# A nanobody against the protein component of ribonuclease P

The site on this alphaproteobacterial ribonuclease P protein component posed a problem of mixed chemistry. One helical stretch and the loop after it offered leucines, glutamates and exposed backbone, while a neighbouring helix carried arginines, a threonine and a glutamine. A binder had to cover nonpolar patches without leaving the polar groups among them buried and unpaired.

All structures here were modelled, and every statement about binding is a prediction drawn from those models rather than a measurement.

Target sequence: MKASMKTRKDFLAAARAEKWVGPVMLVQQRDREDANPKVRVGFTASKKVGNAVARNRAKRRLRALSAELLEGSAQPGCDYVWIAKRGTVKAPYWKLRRDGTRALQHLTKACRADKLPAGSTA

Starting nanobody: QVQLQESGGGLVQAGGSLRLSCAASGSVSDDYVTTWYRQAPGKQREWVATMTPSGKIYYASSVEGRFTLSRDNAKNTVYLQMNSLKPEDTAVYYCNLLQESGLYWGQGTQVTVSS

In silico complex, binder last:
Amino acid sequence: MKASMKTRKDFLAAARAEKWVGPVMLVQQRDREDANPKVRVGFTASKKVGNAVARNRAKRRLRALSAELLEGSAQPGCDYVWIAKRGTVKAPYWKLRRDGTRALQHLTKACRADKLPAGSTA
Amino acid sequence: QVQLQESGGGLVQAGGSLRLSCAASGSVSDDYVTTWYRQAPGKQREWVATMTPSGKIYYASSVEGRFTLSRDNAKNTVYLQMNSLKPEDTAVYYCNLLQESGLYWGQGTQVTVSS
């Protein structure tokens, strides 16, 4: 069900959407509102993270975290962008998991804030 | 650590109902997201429903109006009430729990809907 984000336009759109900023990563979530239930995932690491080796390591670690967490928490029709910070490269994995879980908890709340939940009619 | 146990699955005829339970034990926080997924043989895992810590609930379109999530905070248990069951609802149903310490999964419970 998950696919890779590929276009600069989609990454720019995600950058304008909901986000959560933590000590060792940033996560963006965009509800595409396009009636397509597919989940798409992107990963970025800027030069501020380090050289190419550091950036590739950071992305690899974020891909592993995404595979662990998003399989059980992704919302249909959303794009997720995992953004590395300098700390993503070497932080212990529990810090990555802590940031990732907090991000997804926050973004679940934010993504659904303006929708009418099935149990909220009272 | 958190342990999850699903129960309540079984065999039921089309049009029938089942209530699944997902009981959490261990170091369960006050803030968690609970999600139900299902997986039929040979198919990809499908999202079913999510409940946020605040109690807001979201359903997949394929189950909306037929399935209802609820939570008993005193028992750390989430329930999935499944009504008007159809053969295409046949799957192993998994609950999970996302809290700051991680993502935790149950073992799954089989639901079989016969015609």
């Amino acid at each position: 069900m998950k696919a890779s984000m590929k276009t600069r336009k989609d990454f720019l759109a995600a950058a304008r959407a909901e986000k959560w900023v933590g000590p060792v990563m940033l996560v963006q979530q965009r509800d595409r509102e396009d009636a397509n239930p597919k989940v798409r995932v992107g990963f970025t690491a800027s030069k501020k993270v380090g050289n190419a080796v550091a950036r590739n390591r950071a992305k690899r670690r974020l891909r592993a975290l995404s595979a662990e967490l998003l399989e059980g928490s992704a919302q249909p029709g959303c794009d997720y962008v995992w953004i590395a910070k300098r700390g993503t490269v070497k932080a212990p994995y529990w810090k990555l998991r802590r940031d990732g879980t907090r991000a997804l908890q926050h973004l679940t709340k934010a993504c659904r804030a303006d929708k009418l939940p099935a149990g909220s009619t009272a | 650590q958190v342990q999850l146990q699903e129960s309540g699955g079984g065999l039921v005829q089309a049009g029938g109902s089942l209530r699944l339970s997902c009981a959490a034990s261990g170091s369960v926080s006050d803030d968690y997201v609970t999600t139900w997924y299902r997986q039929a043989p040979g198919k990809q895992r499908e999202w079913v429903a999510t409940m946020t810590p605040s109690g807001k609930i979201y359903y997949a379109s394929s189950v909306e109006g037929r399935f209802t999530l609820s939570r008993d905070n005193a028992k750390n248990t989430v329930y999935l009430q499944m009504n008007s069951l159809k053969p295409e609802d046949t799957a192993v149903y998994y609950c999970n729990l996302l809290q700051e310490s991680g993502l935790y999964w149950g073992q799954g419970t089989q639901v079989t809907v016969s015609s």

Residues are numbered sequentially along each chain, without an antibody numbering scheme. Each trial was made from, and compared with, the best design so far, called the parent sequence.

## The binder's loops against the target's helices

In trial 1, Thr35Asp/Gly102Asn reduced predicted binding. The binder's Thr35, in CDR1, had grazed target Gly72, and its Gly102, in CDR3, had lain lightly against target Arg97 and Thr101. The variant had no reliable pose, so its contacts could not be read. A charge near the target's backbone or a side chain where glycine had none could each have been costly.

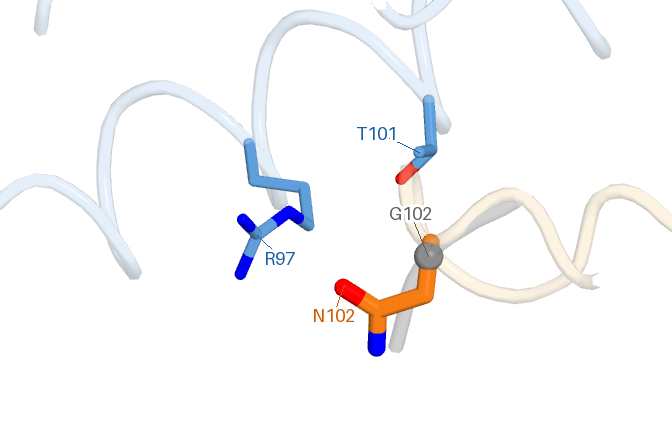
Gly102Asn laid onto the parent's pose near target Arg97 and Thr101, with the old side chain gray, the new one orange and target residues blue. These views use one predicted model apiece and draw its polar contacts as dashes; the description keeps to bonds found in a majority of the models.

Ile57Phe/Leu98Asp, trial 2, was also expected to hurt. Ile57 in CDR2 had no consistent partner, but Leu98 in CDR3 had rested on target Thr101, Leu104 and Gln105, with its backbone hydrogen-bonded to Gln105. No convincing complex emerged. Burying aspartate on that patch would cost hydration, a plausible though unisolated cause.

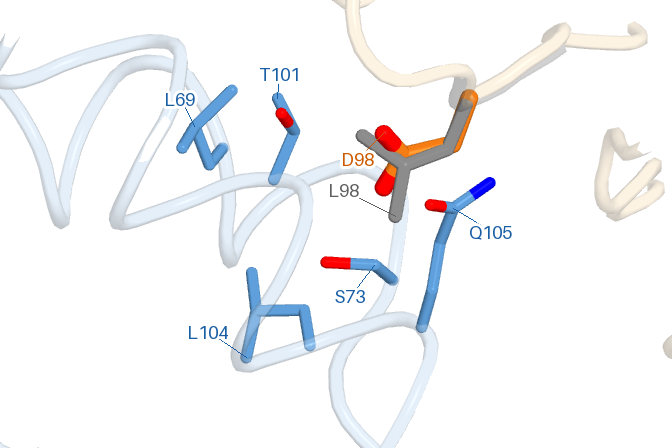
Leu98Asp laid onto the parent's pose among target Thr101, Leu104 and Gln105.

With Val33Ser/Thr52Ser in trial 3, predicted binding was greatly improved. Val33 in CDR1 had packed against target Gln105, which serine only brushed, and position 52 in CDR2 lost its faint contact with target Thr108. The binder's Pro53 now settled against Gln105. Smaller side chains may have let the loops seat better, though neither mutation could be credited alone. Both entered the parent sequence.

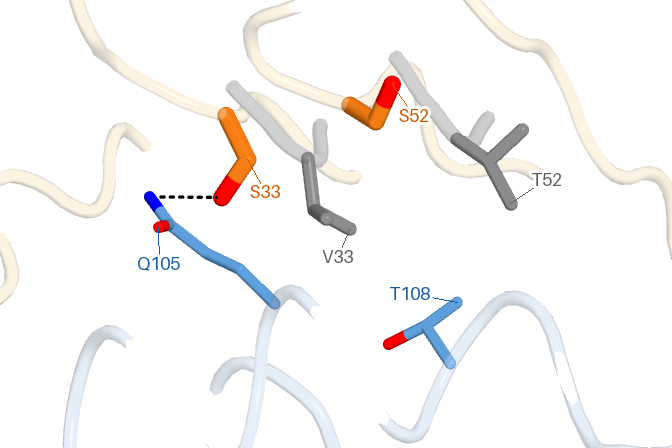
Val33Ser and Thr52Ser with target Gln105 and Thr108.

Trial 4, Ser33Ala/Ile57Leu, was expected to hurt badly. The binder's Ser33 had only skimmed target Gln105 and Ile57 had no regular contact, yet the variant could not be placed with confidence. The serine hydroxyl may have mattered, but the contacts did not explain so large a loss.

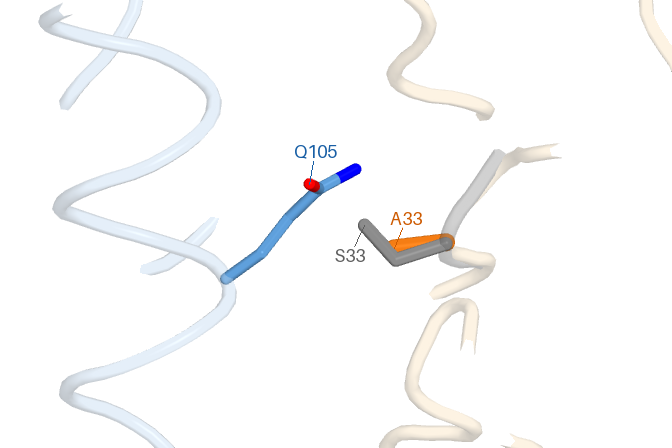
Ser33Ala laid onto the parent's pose beside target Gln105.

Predicted binding was sharply reduced by Tyr32Ile/Asn96Leu in trial 5. Tyr32 in CDR1 had lain at the fringe of target Gln105, while Asn96 in CDR3 had hydrogen-bonded to the backbone of target Gly72. The variant's pose was uncertain. Leucine resembles asparagine in size but cannot form that side-chain bond, which probably contributed.

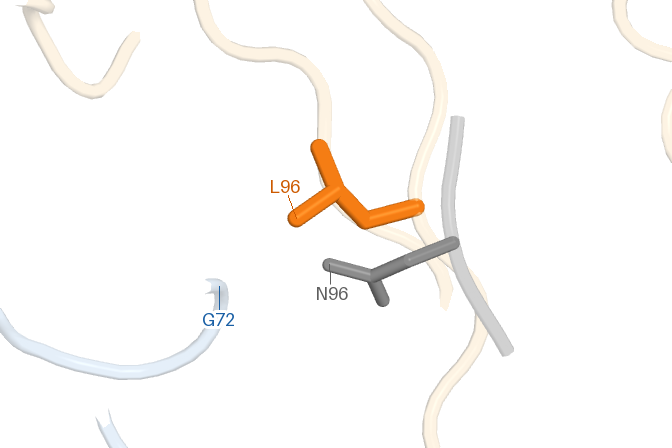
Asn96Leu beside target Gly72.

In trial 6, Leu98Arg/Ser101Gly greatly reduced predicted binding. The binder's Leu98 had covered target Thr101, with its Ser101 just reaching target Arg97. The variant adopted a different pose: its Arg98 formed a salt bridge with the target's Asp31, lay against target Asp34, Ala35 and Gly77, and hydrogen-bonded to the backbone of target Pro76. Its Gly101 grazed target Glu33. Arginine apparently suited that acidic stretch, but the new contacts did not make up for the original interface.

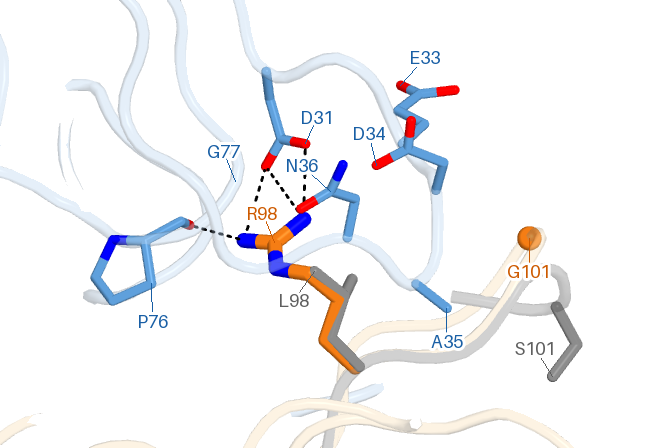
Leu98Arg and Ser101Gly near target Asp31, Glu33, Asp34 and Pro76, with the old binder laid onto the new pose.

Tyr32Val/Leu103Tyr, in trial 7, was expected to hurt severely. Besides the slight contact of Tyr32 with target Gln105, it altered CDR3's Leu103, which had nestled against target Leu69 and Gly72. No dependable pose was found. A long aromatic ring with a hydroxyl may have fitted that nonpolar patch poorly.

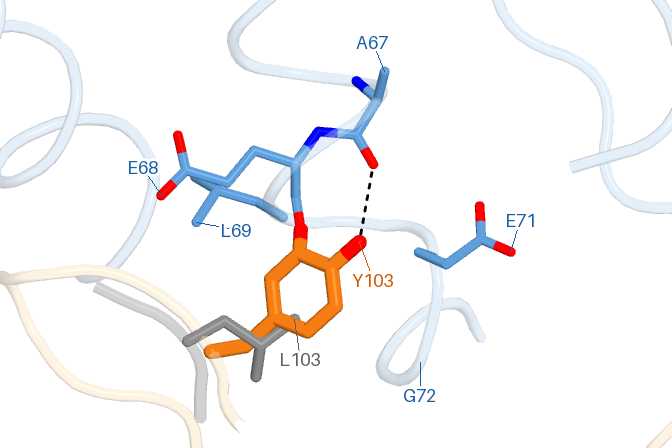
Leu103Tyr near target Glu68, Leu69 and Gly72.

Trial 8 introduced Ser33Thr/Gly102Asp, and predicted binding was much reduced. The binder's Ser33 had skimmed target Gln105, and its Gly102 had sat near target Glu68 and Arg97. The variant lacked a trustworthy pose. Threonine kept the hydroxyl but added a branch, while aspartate brought bulk and a charge that Glu68 could repel; either might have interfered.

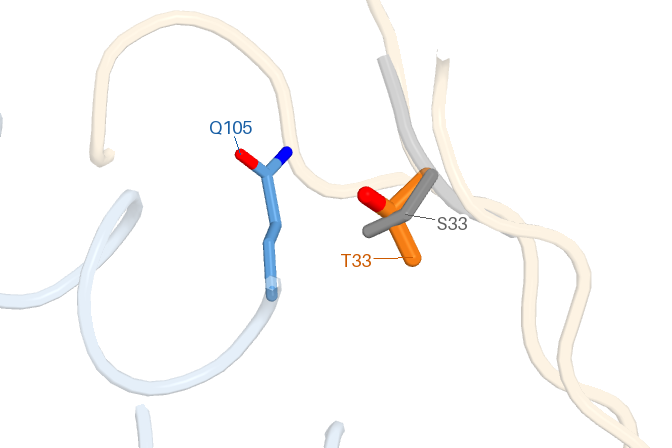
Ser33Thr laid onto the parent's pose beside target Gln105.

## CDR1, CDR2 and the rim of the interface

Asp30Ser/Ile57Thr, trial 9, was expected to help. Neither binder position, one in CDR1 and one in CDR2, held a consistent target contact before or after. Elsewhere, the binder's Tyr58 gained packing against target Ala110, and its Asn96 against target Gly72. The benefit seemed indirect, perhaps through loop positioning, and the contacts did not identify which mutation supplied it. Both were carried into the parent sequence.

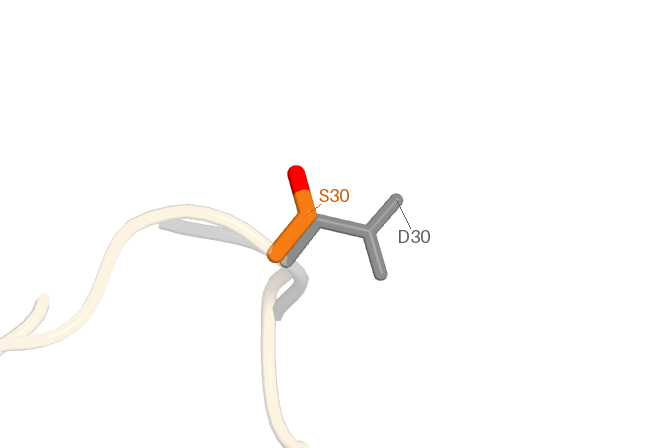
Asp30Ser, with no target residue close enough to be drawn.

In trial 10, Asp31Glu/Pro53Leu reduced predicted binding by a wide margin. Binder position 31 still grazed target Gln105, position 53 still packed there, and Leu98 gained contact with it. However, the binder's Thr35 lost a hydrogen bond to the backbone of target Gly72, its Trp47 left target Gln75, and its Thr50 left target Thr108. Proline restricts backbone shape, so its removal may have disturbed the fit at a distance.

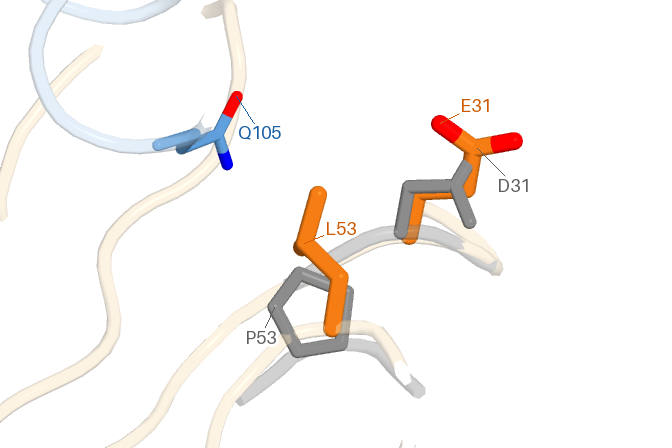
Pro53Leu and Asp31Glu beside target Gln105, with the old binder laid onto the new pose.

Predicted binding was also greatly reduced in trial 11, Pro53Ile/Leu103Ile. The binder's Ile53 still met target Gln105, and its Ile103 added target Glu68 to the contacts with Leu69 and Gly72. Yet the binder's Thr35 bond and Asn96 packing at Gly72 disappeared, and its Tyr58 traded target Ala110 for Arg112. Keeping hydrophobic character was evidently insufficient; the changed shapes may have shifted the binder off Gly72.

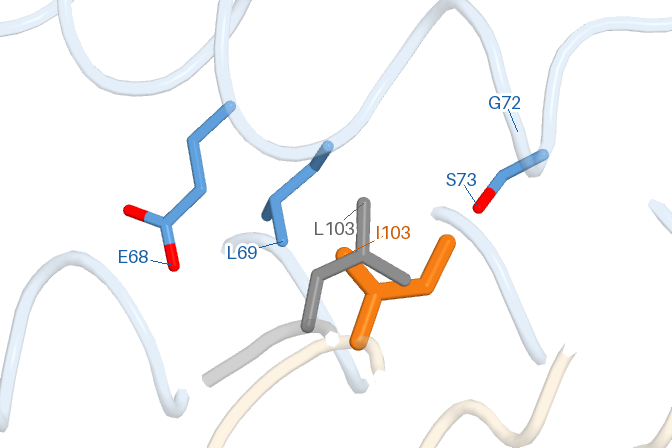
Leu103Ile among target Glu68, Leu69, Gly72 and Ser73.

## Around target Thr101, Gln105 and the adjoining loops

Trial 12, Ser33Gln/Ser101Asp, was expected to hurt considerably. In this parent sequence the binder's Ser33 packed against target Gln105, while its Ser101 lay at the edge of target Arg97. The variant had no credible pose. Aspartate near arginine might have paired with it, but any such benefit was not apparent, and glutamine may have been too long for position 33.

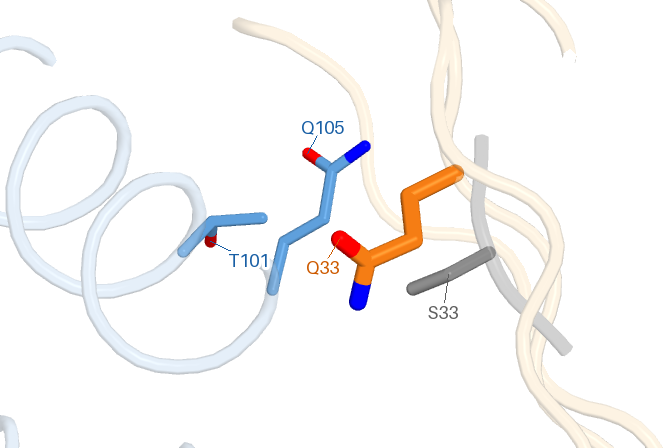
Ser33Gln near target Thr101 and Gln105.

Leu98Phe/Gln99Arg greatly reduced predicted binding in trial 13. The binder's Leu98 had rested on target Thr101, and the backbones of Leu98 and Gln99 had hydrogen-bonded to target Gln105 and Thr101, respectively. The variant could not be placed reliably. Backbone bonds need close approach, which a bulky ring or an arginine facing an arginine-rich helix could have prevented.

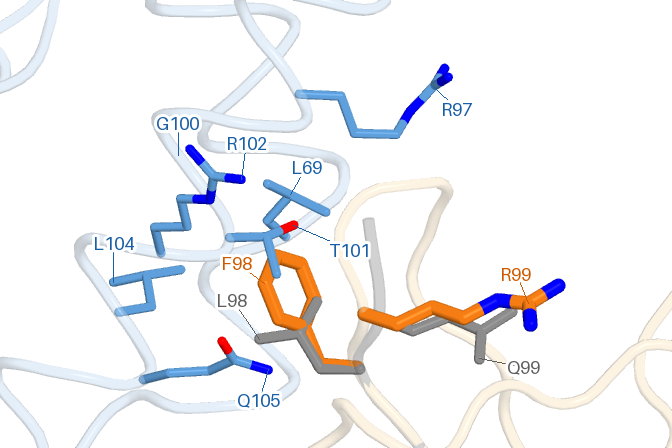
Leu98Phe and Gln99Arg laid onto the parent's pose near target Arg97, Thr101, Arg102 and Gln105.

For Tyr58Leu/Asn96Ser, trial 14, predicted binding was reduced. Tyr58 in CDR2 had spanned target Thr108, Lys109 and Ala110, whereas leucine reached only Ala110. The binder's Ser96 kept the hydrogen bond to target Gly72 but lost the packing. Its Leu98 gained target Leu104, while its Thr35 bond to Gly72 and Trp47 contact with target Gln75 vanished. The smaller side chains seemed to cover too little surface.

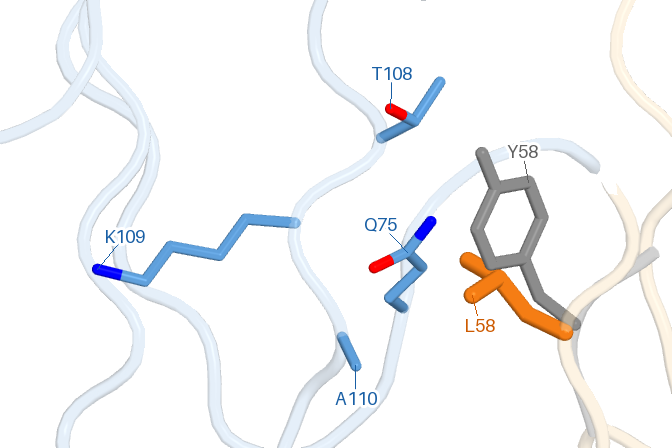
Tyr58Leu beside target Thr108, Lys109 and Ala110.

In trial 15, Ser33Phe/Leu98Phe was expected to hurt heavily. The original binder residues had fitted against target Gln105 and Thr101, a turn apart on one helix. No convincing pose remained, suggesting that this face lacked room for the added rings.

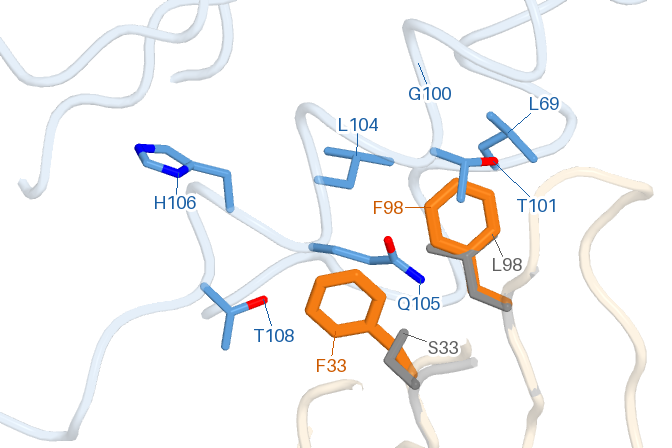
Leu98Phe and Ser33Phe laid onto the parent's pose near target Thr101, Leu104, Gln105 and Thr108.

Trial 16, Tyr58Arg/Leu103His, left predicted binding much reduced. The binder's Tyr58 had covered target Thr108 through Ala110, and its Leu103 had covered target Leu69 and Gly72. The variant's placement was uncertain. Arginine could have been repelled by target Lys109, and histidine put a polar ring on a nonpolar patch.

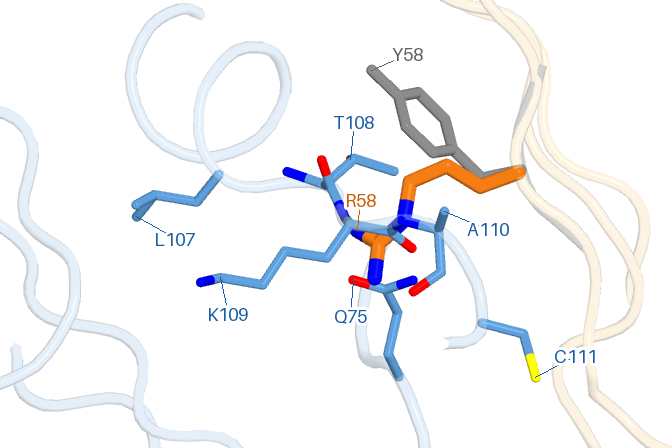
Tyr58Arg laid onto the parent's pose near target Thr108, Lys109 and Ala110.

Predicted binding was sharply reduced with Ser33Gln/Gly102Gln in trial 17. Long amide side chains replaced the binder's serine against target Gln105 and its glycine near target Glu68 and Arg97, and no reliable complex formed in the model. Every substitution at position 102 had accompanied a loss, consistent with a need for glycine's small size or flexibility.

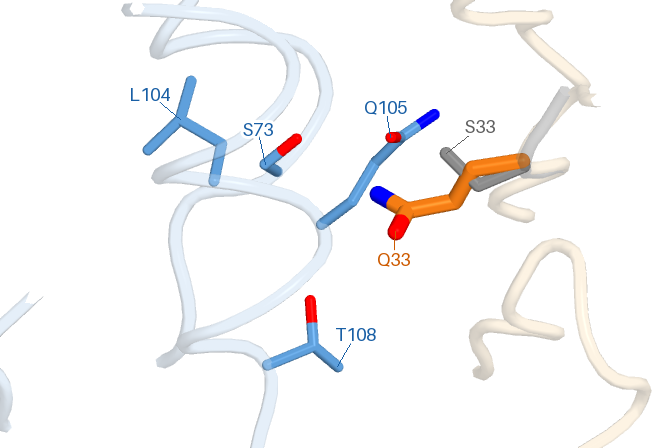
Ser33Gln laid onto the parent's pose near target Leu104, Gln105 and Thr108.

Tyr32Phe/Ser33Ile, trial 18, was expected to hurt greatly. The binder's Tyr32 had grazed target Gln105 and its Ser33 had packed there. Both hydroxyls were removed, and the pose became uncertain. A greasier CDR1 may have suited the glutamine poorly, although the starting design had found a pose with Val33.

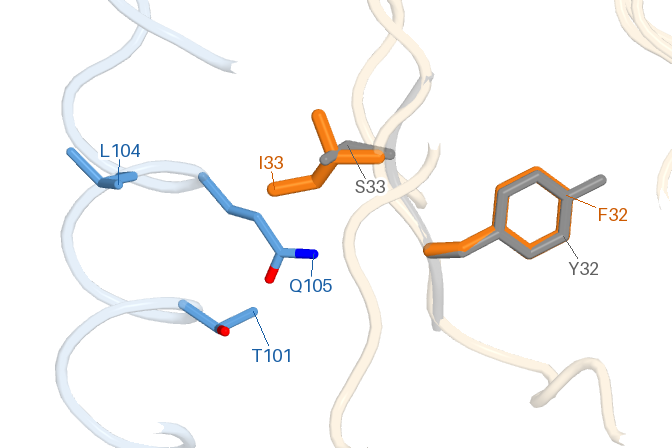
Ser33Ile and Tyr32Phe laid onto the parent's pose near target Thr101, Leu104 and Gln105.

In trial 19, Asp31Glu/Leu103Gly greatly reduced predicted binding. The binder's Asp31 had made only marginal contact with target Gln105, while glycine removed the side chain covering target Leu69 and Gly72. No dependable pose resulted. Lost packing was a likely cause, but Asp31Glu had also accompanied the loss in trial 10.

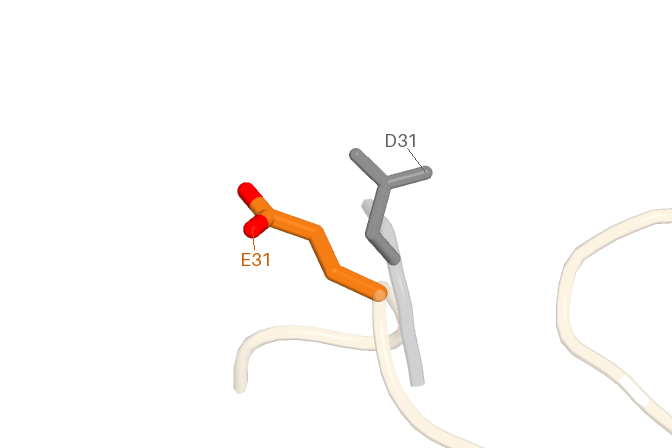
Asp31Glu laid onto the parent's pose, with no target residue close enough to be drawn.

## The interface as a whole

The best design came from trial 9 and carried Asp30Ser/Val33Ser/Thr52Ser/Ile57Thr. Its modelled interface was confident, and its predicted binding was greatly improved over the start.

Final nanobody: QVQLQESGGGLVQAGGSLRLSCAASGSVSSDYSTTWYRQAPGKQREWVATMSPSGKTYYASSVEGRFTLSRDNAKNTVYLQMNSLKPEDTAVYYCNLLQESGLYWGQGTQVTVSS

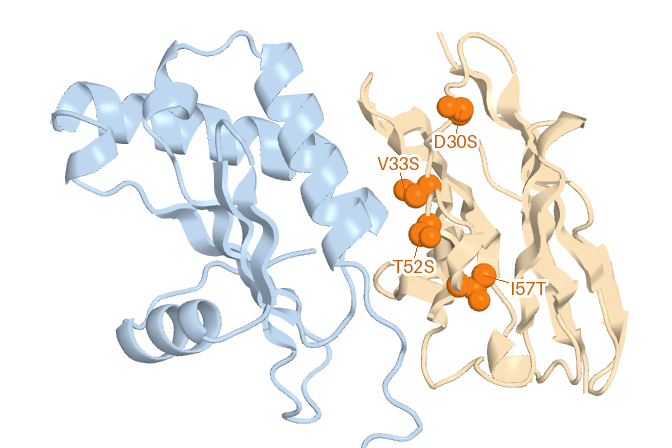
The whole final complex, with the target pale blue, the binder pale orange and side chains that differ from the start as orange spheres.

The predictions favored a binder that closely enclosed target Gly72 and its neighbours. The binder's Thr35, Tyr37 and Asn96 supplied hydrogen bonds to the backbone there, its Leu103 and Trp105 supplied nonpolar cover, and its Trp47 lay on target Gln75 and Pro76. Salt bridges joined binder Arg45 to target Glu71 and binder Glu100 to target Arg102.

Along the target's Thr101 to Ala110 stretch, the models favored leucine at binder position 98, backbone hydrogen bonds from positions 98 and 99, compact Ser33 and Pro53 against target Gln105, and Thr50 and a broad Tyr58 ring at target Thr108. Because mutations came in pairs, these preferences remained inferences. The predictions argued against bulk at binder position 33, charges or rings at 98, any side chain at 102, and replacing Pro53 or Leu103 even with another hydrophobic residue. They favored preserving that core while placing small polar side chains at positions 30, 33, 52 and 57 around it.